Target, a DUF19 domain-containing protein from Caenorhabditis: MGTIRWIVAVLGLMIGLKTISSETSPFCDDYIRCMEQLEIKQHECLALDKNIRLRSSDSCSRQKWDKKLELNALHMRRAEVARDCVQKNHQDAMLAESTLDEETRKTCTSLHDKFQFAKGFTSEESTTSSGSRKKRSVKRNKRDAKKSSNSKATECRNAAKLWHKQCSALAKCCPLVEDCKQSTAEIMDQIYEGRHKLHDMHVNNCI
Starting binder, a minibinder of 78 residues: MSSFFEAFAEDEEDEALYEELKEEYLNGGPYSKEAMKKAVEKVMNSKMGKRLQKEYGMTPDFAFLMIESLVRQIDLDL

Backbone model:
């Protein structure tokens, strides 16, 4: 009687573990989520650039901005298709991660621990760990040393570079991304075409 | 410089590869698929590329990502 309930409970646990297991490709998940966040951040930065460039009233700048937005939308779609490919092939993703050599796996595990990109809350820890010197410095106002524009666009570009660095470091941790390259090939063709159109517009209309 | 090259460049030869790729792109304009493929081969065959293959198992797709990040940064500044 108790044994039968234990067997059913164990089988239910094994079924649940299989489902959880099928979603446990942490290195590929890290990479895919990083790429999504990078593309979202790039979109935010482009929106900020529009506000700056529209103040210049340059129609060329507006046309280029529209093309840059179109290209970034294609990159966002490429990241979505890559995610869908990895998720659709999660068993292959888990297998590929299990075949990483020991040194690569150690590196990828360290990256997983350090770059908690999926939540974006790692920057909160960095903020709280800014416990600088206790002592107060002399009553010198360092604000006047060098005023650098603290614009939203500059901060956005710096944040995007950080996300790009994180994604670059995670790429080697998801070998399946190479196998998913064909799924994104059509979007990459559109990106190449759009890039050429941006350059043509710049040369023909903006110089 | 792109964050890919910044993350993995260790010496002046690595930075020279970055500058070479940048000049090729600026002089030749947007890469065709064939030009990108040749740039990928150049990275794979470089000292940097051979180091990254040994240390990180770099693939041609990884080299493609490095070059893609460089050209996207240049395009943003157009």

Nothing here has been tested at the bench: the structures are modelled, and each effect is called from how favorably a structure prediction model rates the interface. Each mutant carries edits made together on the incumbent, the best design so far, and replaces it only if it is rated better.

The modelled site is mostly helical and rich in basic and aromatic residues. The target's Lys64, Lys68, His75 and Arg78 lie along one stretch, His164, Lys165, Ser168, Ala171 and Lys172 along another, and Tyr192, Arg195, His196, Leu198, His199 and His202 along a third. Acidic Glu39 sits near the first group, and a loop holds Val177, Glu178 and Asp179. The starting binder meets this surface with its first helix, the loop around Pro30, the third helix and, above all, the long fifth helix, which ends at Leu78.

## Mutant 1: positions 30, 33 and 71

The edits are arginine in place of Pro30, glutamate in place of Lys33 and methionine in place of Val71. Pro30 lies against the target's Arg195, His196 and His199. Lys33 forms a salt bridge with target Asp189 and contacts Tyr192, while Val71 only grazes Arg195.

Together the edits are predicted to destabilize the complex, so the incumbent stays. Arg30 keeps only His196, Glu33 loses the salt bridge and most of its contact with Tyr192, and Met71 gains contact with Arg195. A likely cost is charge: glutamate cannot pair with Asp189 as lysine does.

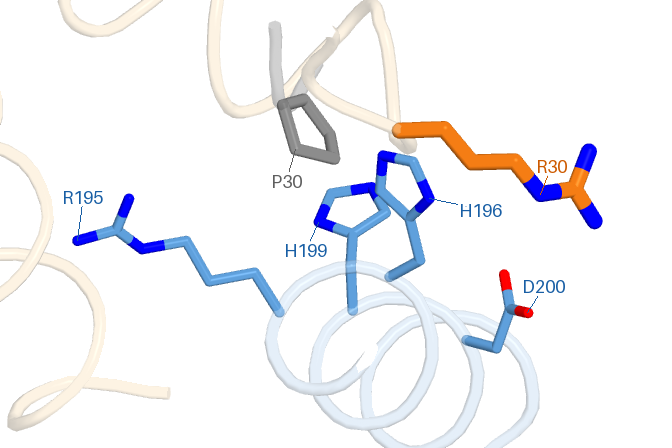
Close-up of arginine in place of Pro30, with the old side chain gray, the new one orange and the target's Arg195, His196, His199 and Asp200 blue. These views use one predicted model apiece and draw its polar contacts as dashes; the text goes by what most predictions agree on, which may be fewer bonds.

## Mutant 2: positions 7 and 78

Leucine replaces Ala7, which touches target Lys165, and histidine replaces Leu78. At the binder's end, Leu78 rests against target Leu198, His199 and His202, and its backbone hydrogen-bonds to Lys64.

This pair, too, is predicted to destabilize the complex; the incumbent is unchanged. Leu7 adds contact with Ala169. His78 keeps the backbone bond to Lys64 and gains one to Lys68, but its side chain loses all three neighbors, and binder Tyr25 lets go of His199. Histidine is more polar than leucine, which may suit it less to the apolar contact with Leu198.

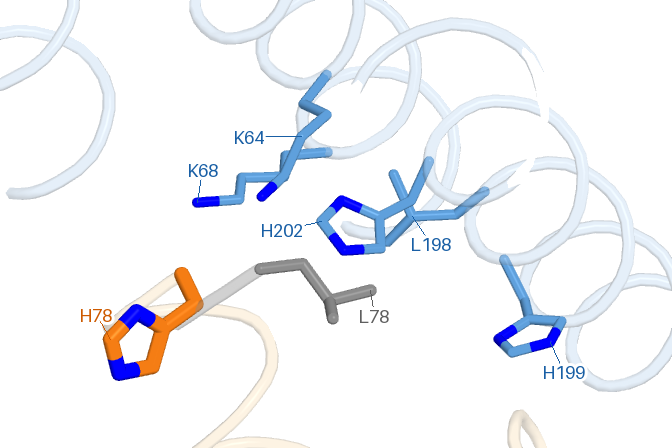
Close-up of histidine in place of Leu78, with the target's Lys64, Lys68, Leu198, His199 and His202.

## Mutant 3: positions 36 and 72

Here glutamate takes the place of Met36, which lies against target Tyr192, and lysine the place of Arg72. Arg72 forms a salt bridge with target Glu39, hydrogen-bonds to Asn72 and touches His75, but its positive charge also sits close to that of Arg78.

The model responds strongly: the mutant is predicted to stabilize the complex by a large margin and becomes the incumbent. Glu36 still touches Tyr192 and now hydrogen-bonds to it. Lys72 keeps its partners, adds a hydrogen bond to Gln42 and is no longer crowded by Arg78. Both changes plausibly help, one through added polarity and the other through relief of like charge, but they were not tested apart.

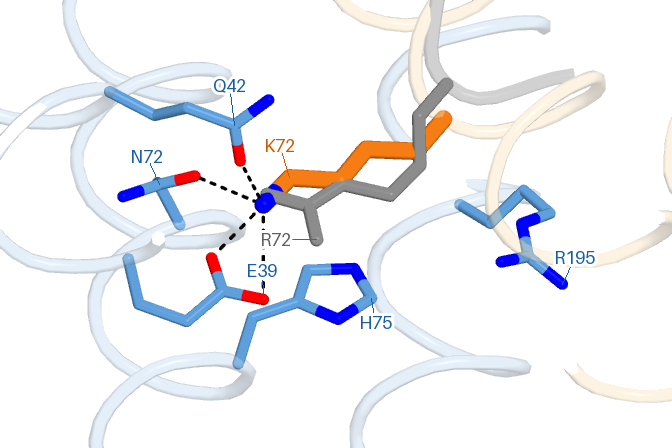
Close-up of lysine in place of Arg72, with the target's Glu39, Gln42, Asn72, His75 and Arg195.

## Mutant 4: positions 4, 35 and 71

The edits are glutamate in place of Phe4, serine in place of Ala35 and alanine in place of Val71. Phe4 lies against the target's His164, Cys167 and Ser168. Ala35 has no lasting contact with the target, and Val71 merely grazes Arg195.

The combination is predicted to stabilize the complex, and it becomes the incumbent. Glu4 stays against His164 and hydrogen-bonds to it, while its backbone bonds to Ser168. Ser35 and Ala71 change little at the interface. The acidic side chain's ability to hydrogen-bond with His164, which phenylalanine lacks, is the likeliest gain.

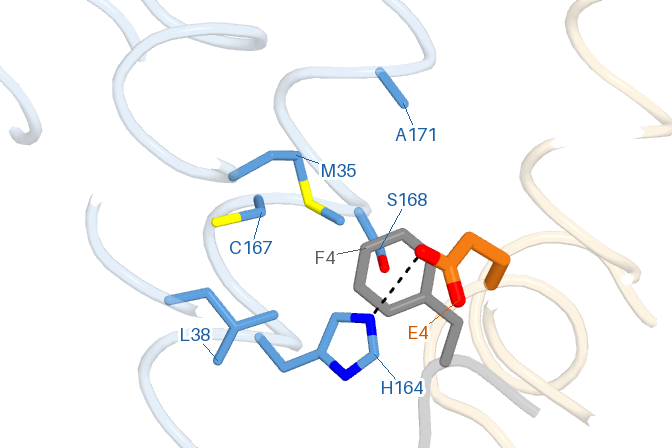
Close-up of glutamate in place of Phe4, with the target's Met35, Leu38, His164, Cys167, Ser168 and Ala171.

## Mutant 5: positions 8, 30 and 62

Methionine replaces Phe8, alanine replaces Pro30 and glycine replaces Phe62. Phe8 lies on target Lys172, Pro30 on Arg195, His196 and His199, and Phe62 on Ala171 and Val177.

These edits are predicted to destabilize the complex, and the incumbent holds. The binder shifts in its modelled pose. Met8 leaves Lys172 for a slight touch of Lys165, Ala30 loses His196, and Gly62 has little hold on the target. Glycine has no side chain with which to fill the apolar spot by Ala171 and Val177, a probable part of the loss.

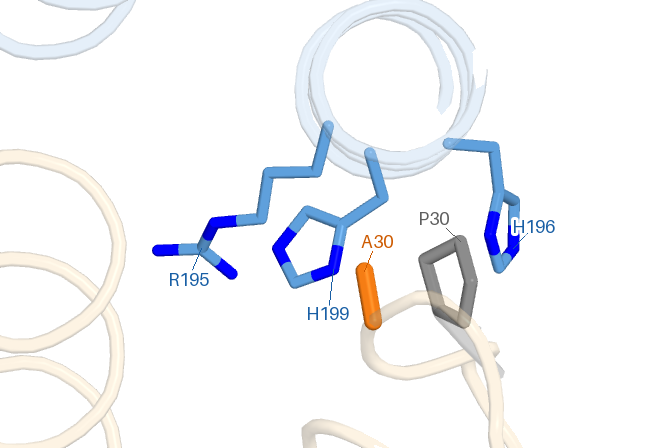
Close-up of alanine in place of Pro30, with the target's Arg195, His196 and His199.

## Mutant 6: positions 4, 36 and 72

The edits are phenylalanine in place of Glu4, lysine in place of Glu36 and arginine in place of Lys72. Glu4 hydrogen-bonds to target His164, and Glu36 to Tyr192. Lys72 pairs with Glu39, bonds to Gln42 and Asn72 and touches His75.

A large loss follows: the mutant is predicted to destabilize the complex strongly, so the incumbent remains. The pose shifts. Phe4 touches His164 without a hydrogen bond, and Lys36 leaves Tyr192 for a faint contact with Met188. Arg72 keeps its partners but again sits near Arg78. The lost polar contacts of the two glutamates probably weigh here, though the shares cannot be separated.

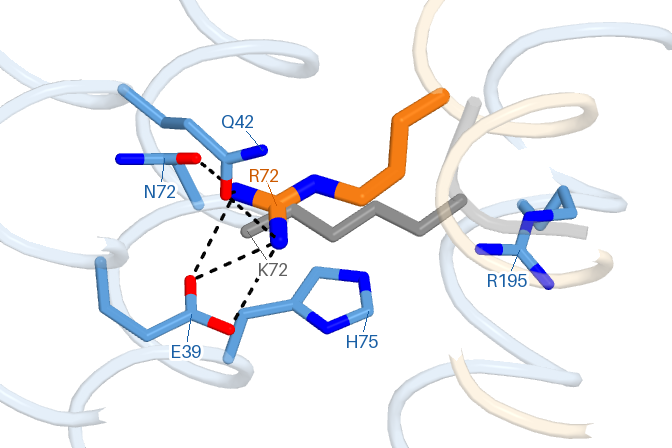
Close-up of arginine in place of Lys72, with the target's Glu39, Gln42, Asn72, His75 and Arg195.

## Mutant 7: positions 61, 75 and 78

Tyrosine replaces Asp61, threonine replaces Asp75 and glutamine replaces Leu78. Asp61 forms a salt bridge with target Lys181 but sits near the like charge of Asp179. Asp75 pairs with Arg195, hydrogen-bonds to His199 and touches Leu198. Leu78 rests on Leu198, His199 and His202.

The incumbent survives, as this mutant is predicted to destabilize the complex. Tyr61 finds new contacts, including a hydrogen bond to Arg78. Thr75 still touches Arg195 and Leu198 but loses both polar links, and Gln78 keeps only His202 beside its side chain. Uncharged threonine cannot form a salt bridge with Arg195, a likely reason for part of the loss.

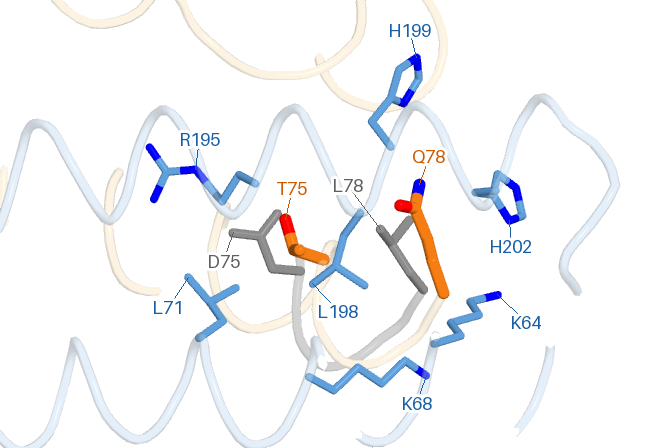
Close-up of glutamine in place of Leu78 and threonine in place of Asp75, with the target's Lys64, Lys68, Leu71, Arg195, Leu198, His199 and His202.

## Mutant 8: positions 56, 68 and 72

The edits are glutamine in place of Tyr56, aspartate in place of Glu68 and leucine in place of Lys72. Tyr56 lies on target Lys172. Glu68 touches Met188 and forms a salt bridge with Arg195, and Lys72 pairs with Glu39.

The mutant is predicted to destabilize the complex by a wide margin, leaving the incumbent in place. The pose shifts, and Gln56 scarcely meets Lys172. Asp68 pairs with both Arg78 and Arg195, whereas Leu72 retains only His75. Leucine has no charge to offer Glu39, which may explain much of the damage.

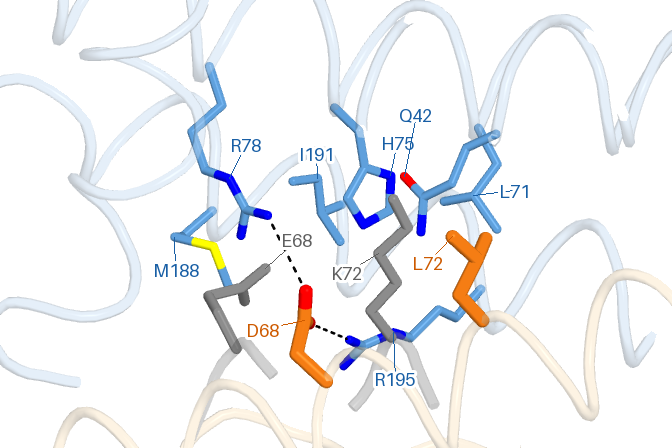
Close-up of leucine in place of Lys72 and aspartate in place of Glu68, with the target's Gln42, Leu71, His75, Arg78, Met188, Ile191 and Arg195.

## Mutant 9: positions 12, 48 and 63

Aspartate replaces Glu12, leucine replaces Met48 and valine replaces Ala63. None of the three original residues has a lasting contact with the target.

Even so, the set is predicted to stabilize the complex and becomes the incumbent. The new residues do not touch the target either, and the only change noted is that binder Lys72 loses its hydrogen bond to target Asn72. The contacts do not explain the gain.

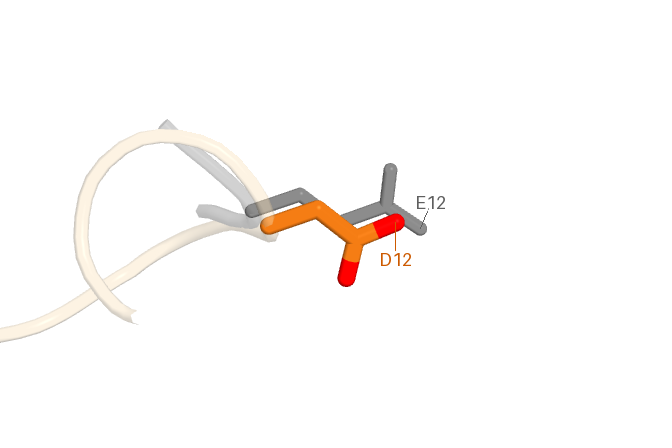
Close-up of aspartate in place of Glu12, with no target residue near enough to be drawn.

## Mutant 10: positions 56 and 65

Histidine takes the place of Tyr56, which lies on target Lys172, and tyrosine the place of Leu65, which lies on the target's Tyr31.

The pair is predicted to leave the complex about as stable as before, and the incumbent is kept. His56 makes no lasting contact, and Tyr65 gives up the target's Tyr31 for a faint touch of Arg78. Binder Ser3 also loses a hydrogen bond to the backbone of Lys165. The model seems to tolerate these losses, at least in this combination.

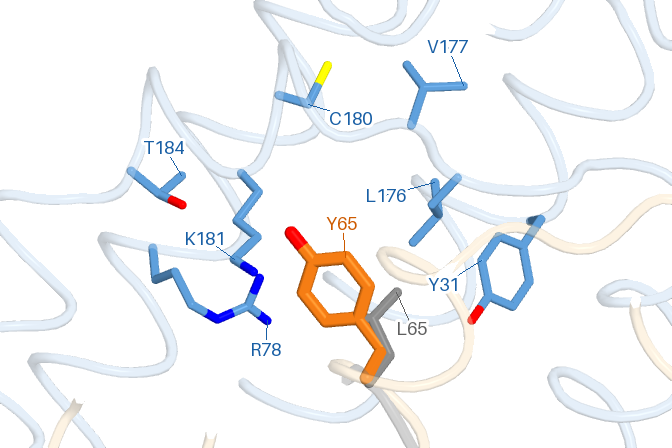
Close-up of tyrosine in place of Leu65, with the target's Tyr31, Arg78, Leu176, Val177, Cys180, Lys181 and Thr184.

## Mutant 11: positions 6, 33 and 56

The edits are aspartate in place of Glu6, proline in place of Lys33 and phenylalanine in place of Tyr56. Glu6 barely reaches target Lys165, Lys33 lies against Tyr192, and Tyr56 lies on Lys172.

The complex is predicted to be strongly destabilized, and the incumbent stands. Asp6 has no lasting contact, Pro33 still meets Tyr192, and Phe56 only skims Lys172. The clearest loss is elsewhere: Ser3 gives up its hydrogen bonds to Ser168 and to the backbones of His164 and Lys165. Proline generally fits poorly within a helix, which may contribute, but the contacts do not settle the cause.

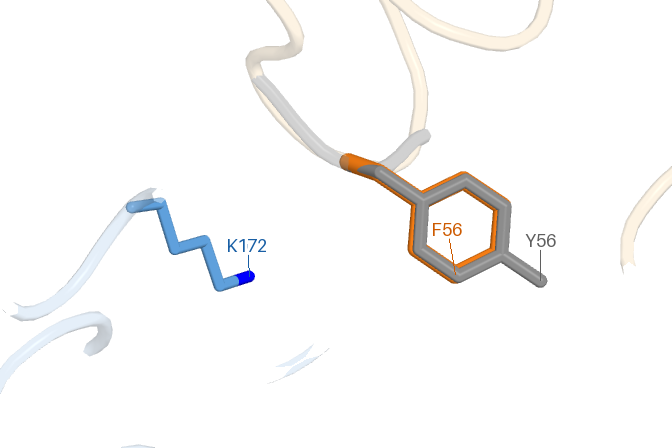
Close-up of phenylalanine in place of Tyr56, with the old binder laid onto the new pose and the target's Lys172 drawn.

## Mutant 12: positions 58, 65 and 72

Serine replaces Met58, glutamine replaces Leu65 and phenylalanine replaces Lys72. Met58 has only slight contacts, around target Lys172 and Pro175. Leu65 lies on the target's Tyr31, and Lys72 pairs with Glu39 and touches His75.

Again the mutant is predicted to destabilize the complex by a large margin; the incumbent is retained. The pose shifts, and Ser3 loses its contacts with His164 and Lys165. Gln65 hydrogen-bonds to Arg78, and Phe72 lies against Leu71, Asn72 and His75. Phenylalanine gains contact area but cannot answer the charge of Glu39, a likely weakness.

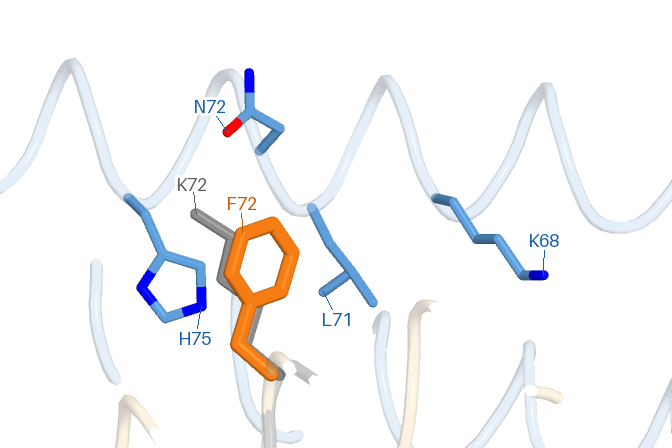
Close-up of phenylalanine in place of Lys72, with the old binder laid onto the new pose and the target's Lys68, Leu71, Asn72 and His75 drawn.

## Mutant 13: positions 36, 56 and 65

The edits are lysine in place of Glu36, serine in place of Tyr56 and methionine in place of Leu65. Glu36 touches target Tyr192 and hydrogen-bonds to it, Tyr56 lies on Lys172, and Leu65 on the target's Tyr31.

A strong destabilization of the complex is predicted, and the incumbent stays. Lys36 still hydrogen-bonds to Tyr192 but now sits near Arg195, Ser56 touches nothing lastingly, and Met65 makes only faint contacts. Ser3 also trades its hydrogen bonds for one to the backbone of Lys161. Placing lysine beside Arg195 sets like charges together, a plausible part of the cost.

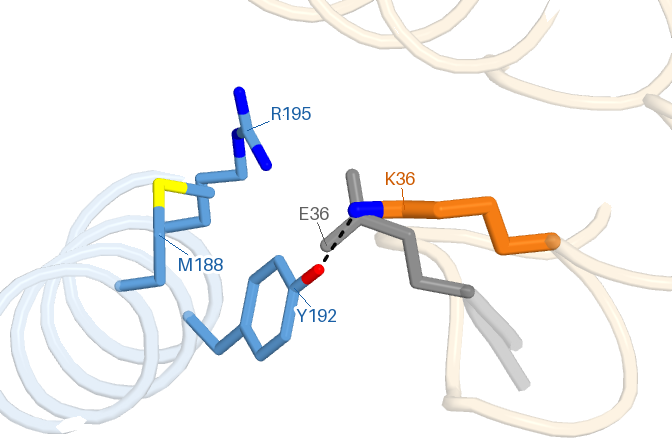
Close-up of lysine in place of Glu36, with the target's Met188, Tyr192 and Arg195.

## Mutant 14: positions 30, 62 and 78

Lysine replaces Pro30, alanine replaces Phe62 and valine replaces Leu78. Pro30 lies against target Arg195, His196 and His199, Phe62 against Ala171 and Val177, and Leu78 against Leu198, His199 and His202.

The result is a large predicted destabilization of the complex, with no change of incumbent. Lys30 and Val78 keep their neighbors and even gain backbone hydrogen bonds, to His196 and His202 respectively. Ala62, however, barely meets Ser168, the pose shifts, and Ser3 loses His164 and Lys165. Alanine is probably too small to replace phenylalanine's apolar contact.

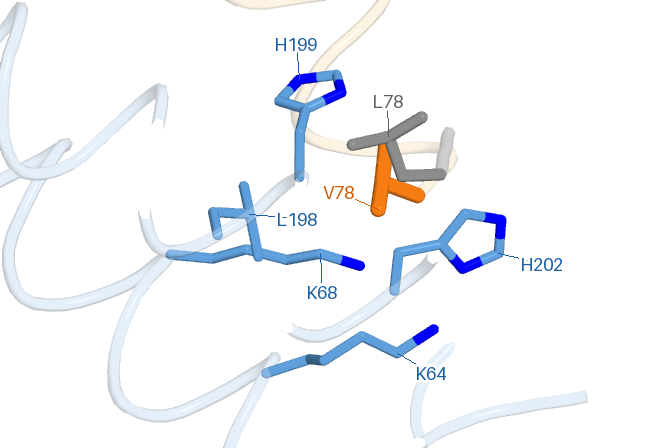
Close-up of valine in place of Leu78, with the old binder laid onto the new pose and the target's Lys64, Lys68, Leu198, His199 and His202 drawn.

## Mutant 15: positions 75 and 78

Lysine takes the place of Asp75, and tyrosine that of Leu78. Asp75 forms a salt bridge with target Arg195, hydrogen-bonds to His199 and touches Leu71 and Leu198. Leu78 rests on Leu198, His199 and His202.

The two edits are predicted to destabilize the complex strongly, so the incumbent is not displaced. Lys75 touches Leu71 and bonds through its backbone to Lys68, but abandons Arg195, His199 and Leu198. Tyr78 hydrogen-bonds to His202 and loses its other two side-chain neighbors. Reversing the charge at position 75 removes the attraction to Arg195, the likeliest reason.

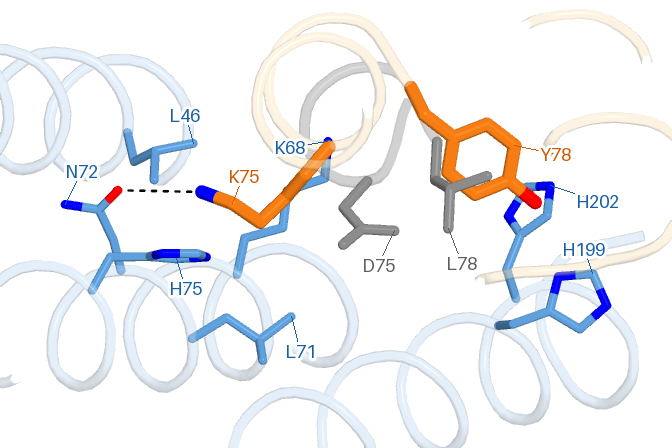
Close-up of lysine in place of Asp75 and tyrosine in place of Leu78, with the target's Leu46, Lys68, Leu71, Asn72, His75, His199 and His202.

## The best design and what the target wants

The best design overall is mutant 9, which carries the edits of mutants 3, 4 and 9 and is predicted to be far more stable in complex than the start: MSSEFEAFAEDDEDEALYEELKEEYLNGGPYSKESEKKAVEKVMNSKLGKRLQKEYGMTPDFVFLMIESLAKQIDLDL

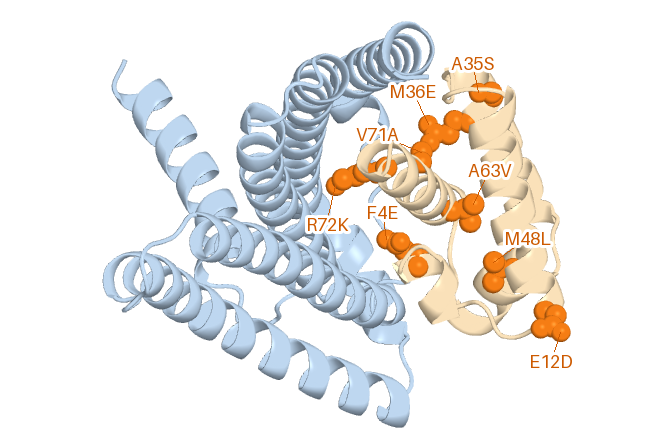
The whole final complex, with the target pale blue, the binder pale orange and the side chains that differ from the start as orange spheres.

Every mutant combines edits, so these lessons are what the predictions favor, not proven effects of single residues.

The fifth helix carries much of the interface. Position 75 favors an acid facing target Arg195 and His199; threonine and lysine both appear in losing mutants. Position 72 favors a positive charge facing Glu39, since leucine and phenylalanine accompany large losses. Lysine looks preferable to arginine there, perhaps because of nearby Arg78. Position 62 favors a large apolar side chain against Ala171 and Val177, as glycine and alanine both coincide with losses. At position 78, leucine outlasts histidine, glutamine, valine and tyrosine, though valine keeps the same neighbors and may not be at fault.

On the other helices, glutamate is favored at position 36, by Tyr192, and at position 4, by His164. Proline at position 30 outlasts arginine, alanine and lysine, always amid other edits. Positions 56 and 65 look more forgiving, since histidine and tyrosine there together change little. Positions 12, 48 and 63 show that residues away from the target can matter for reasons the contacts do not reveal.

What to avoid, on these predictions, is added positive charge near Arg195, loss of the charge facing Glu39, and shrinking the apolar side chain at position 62.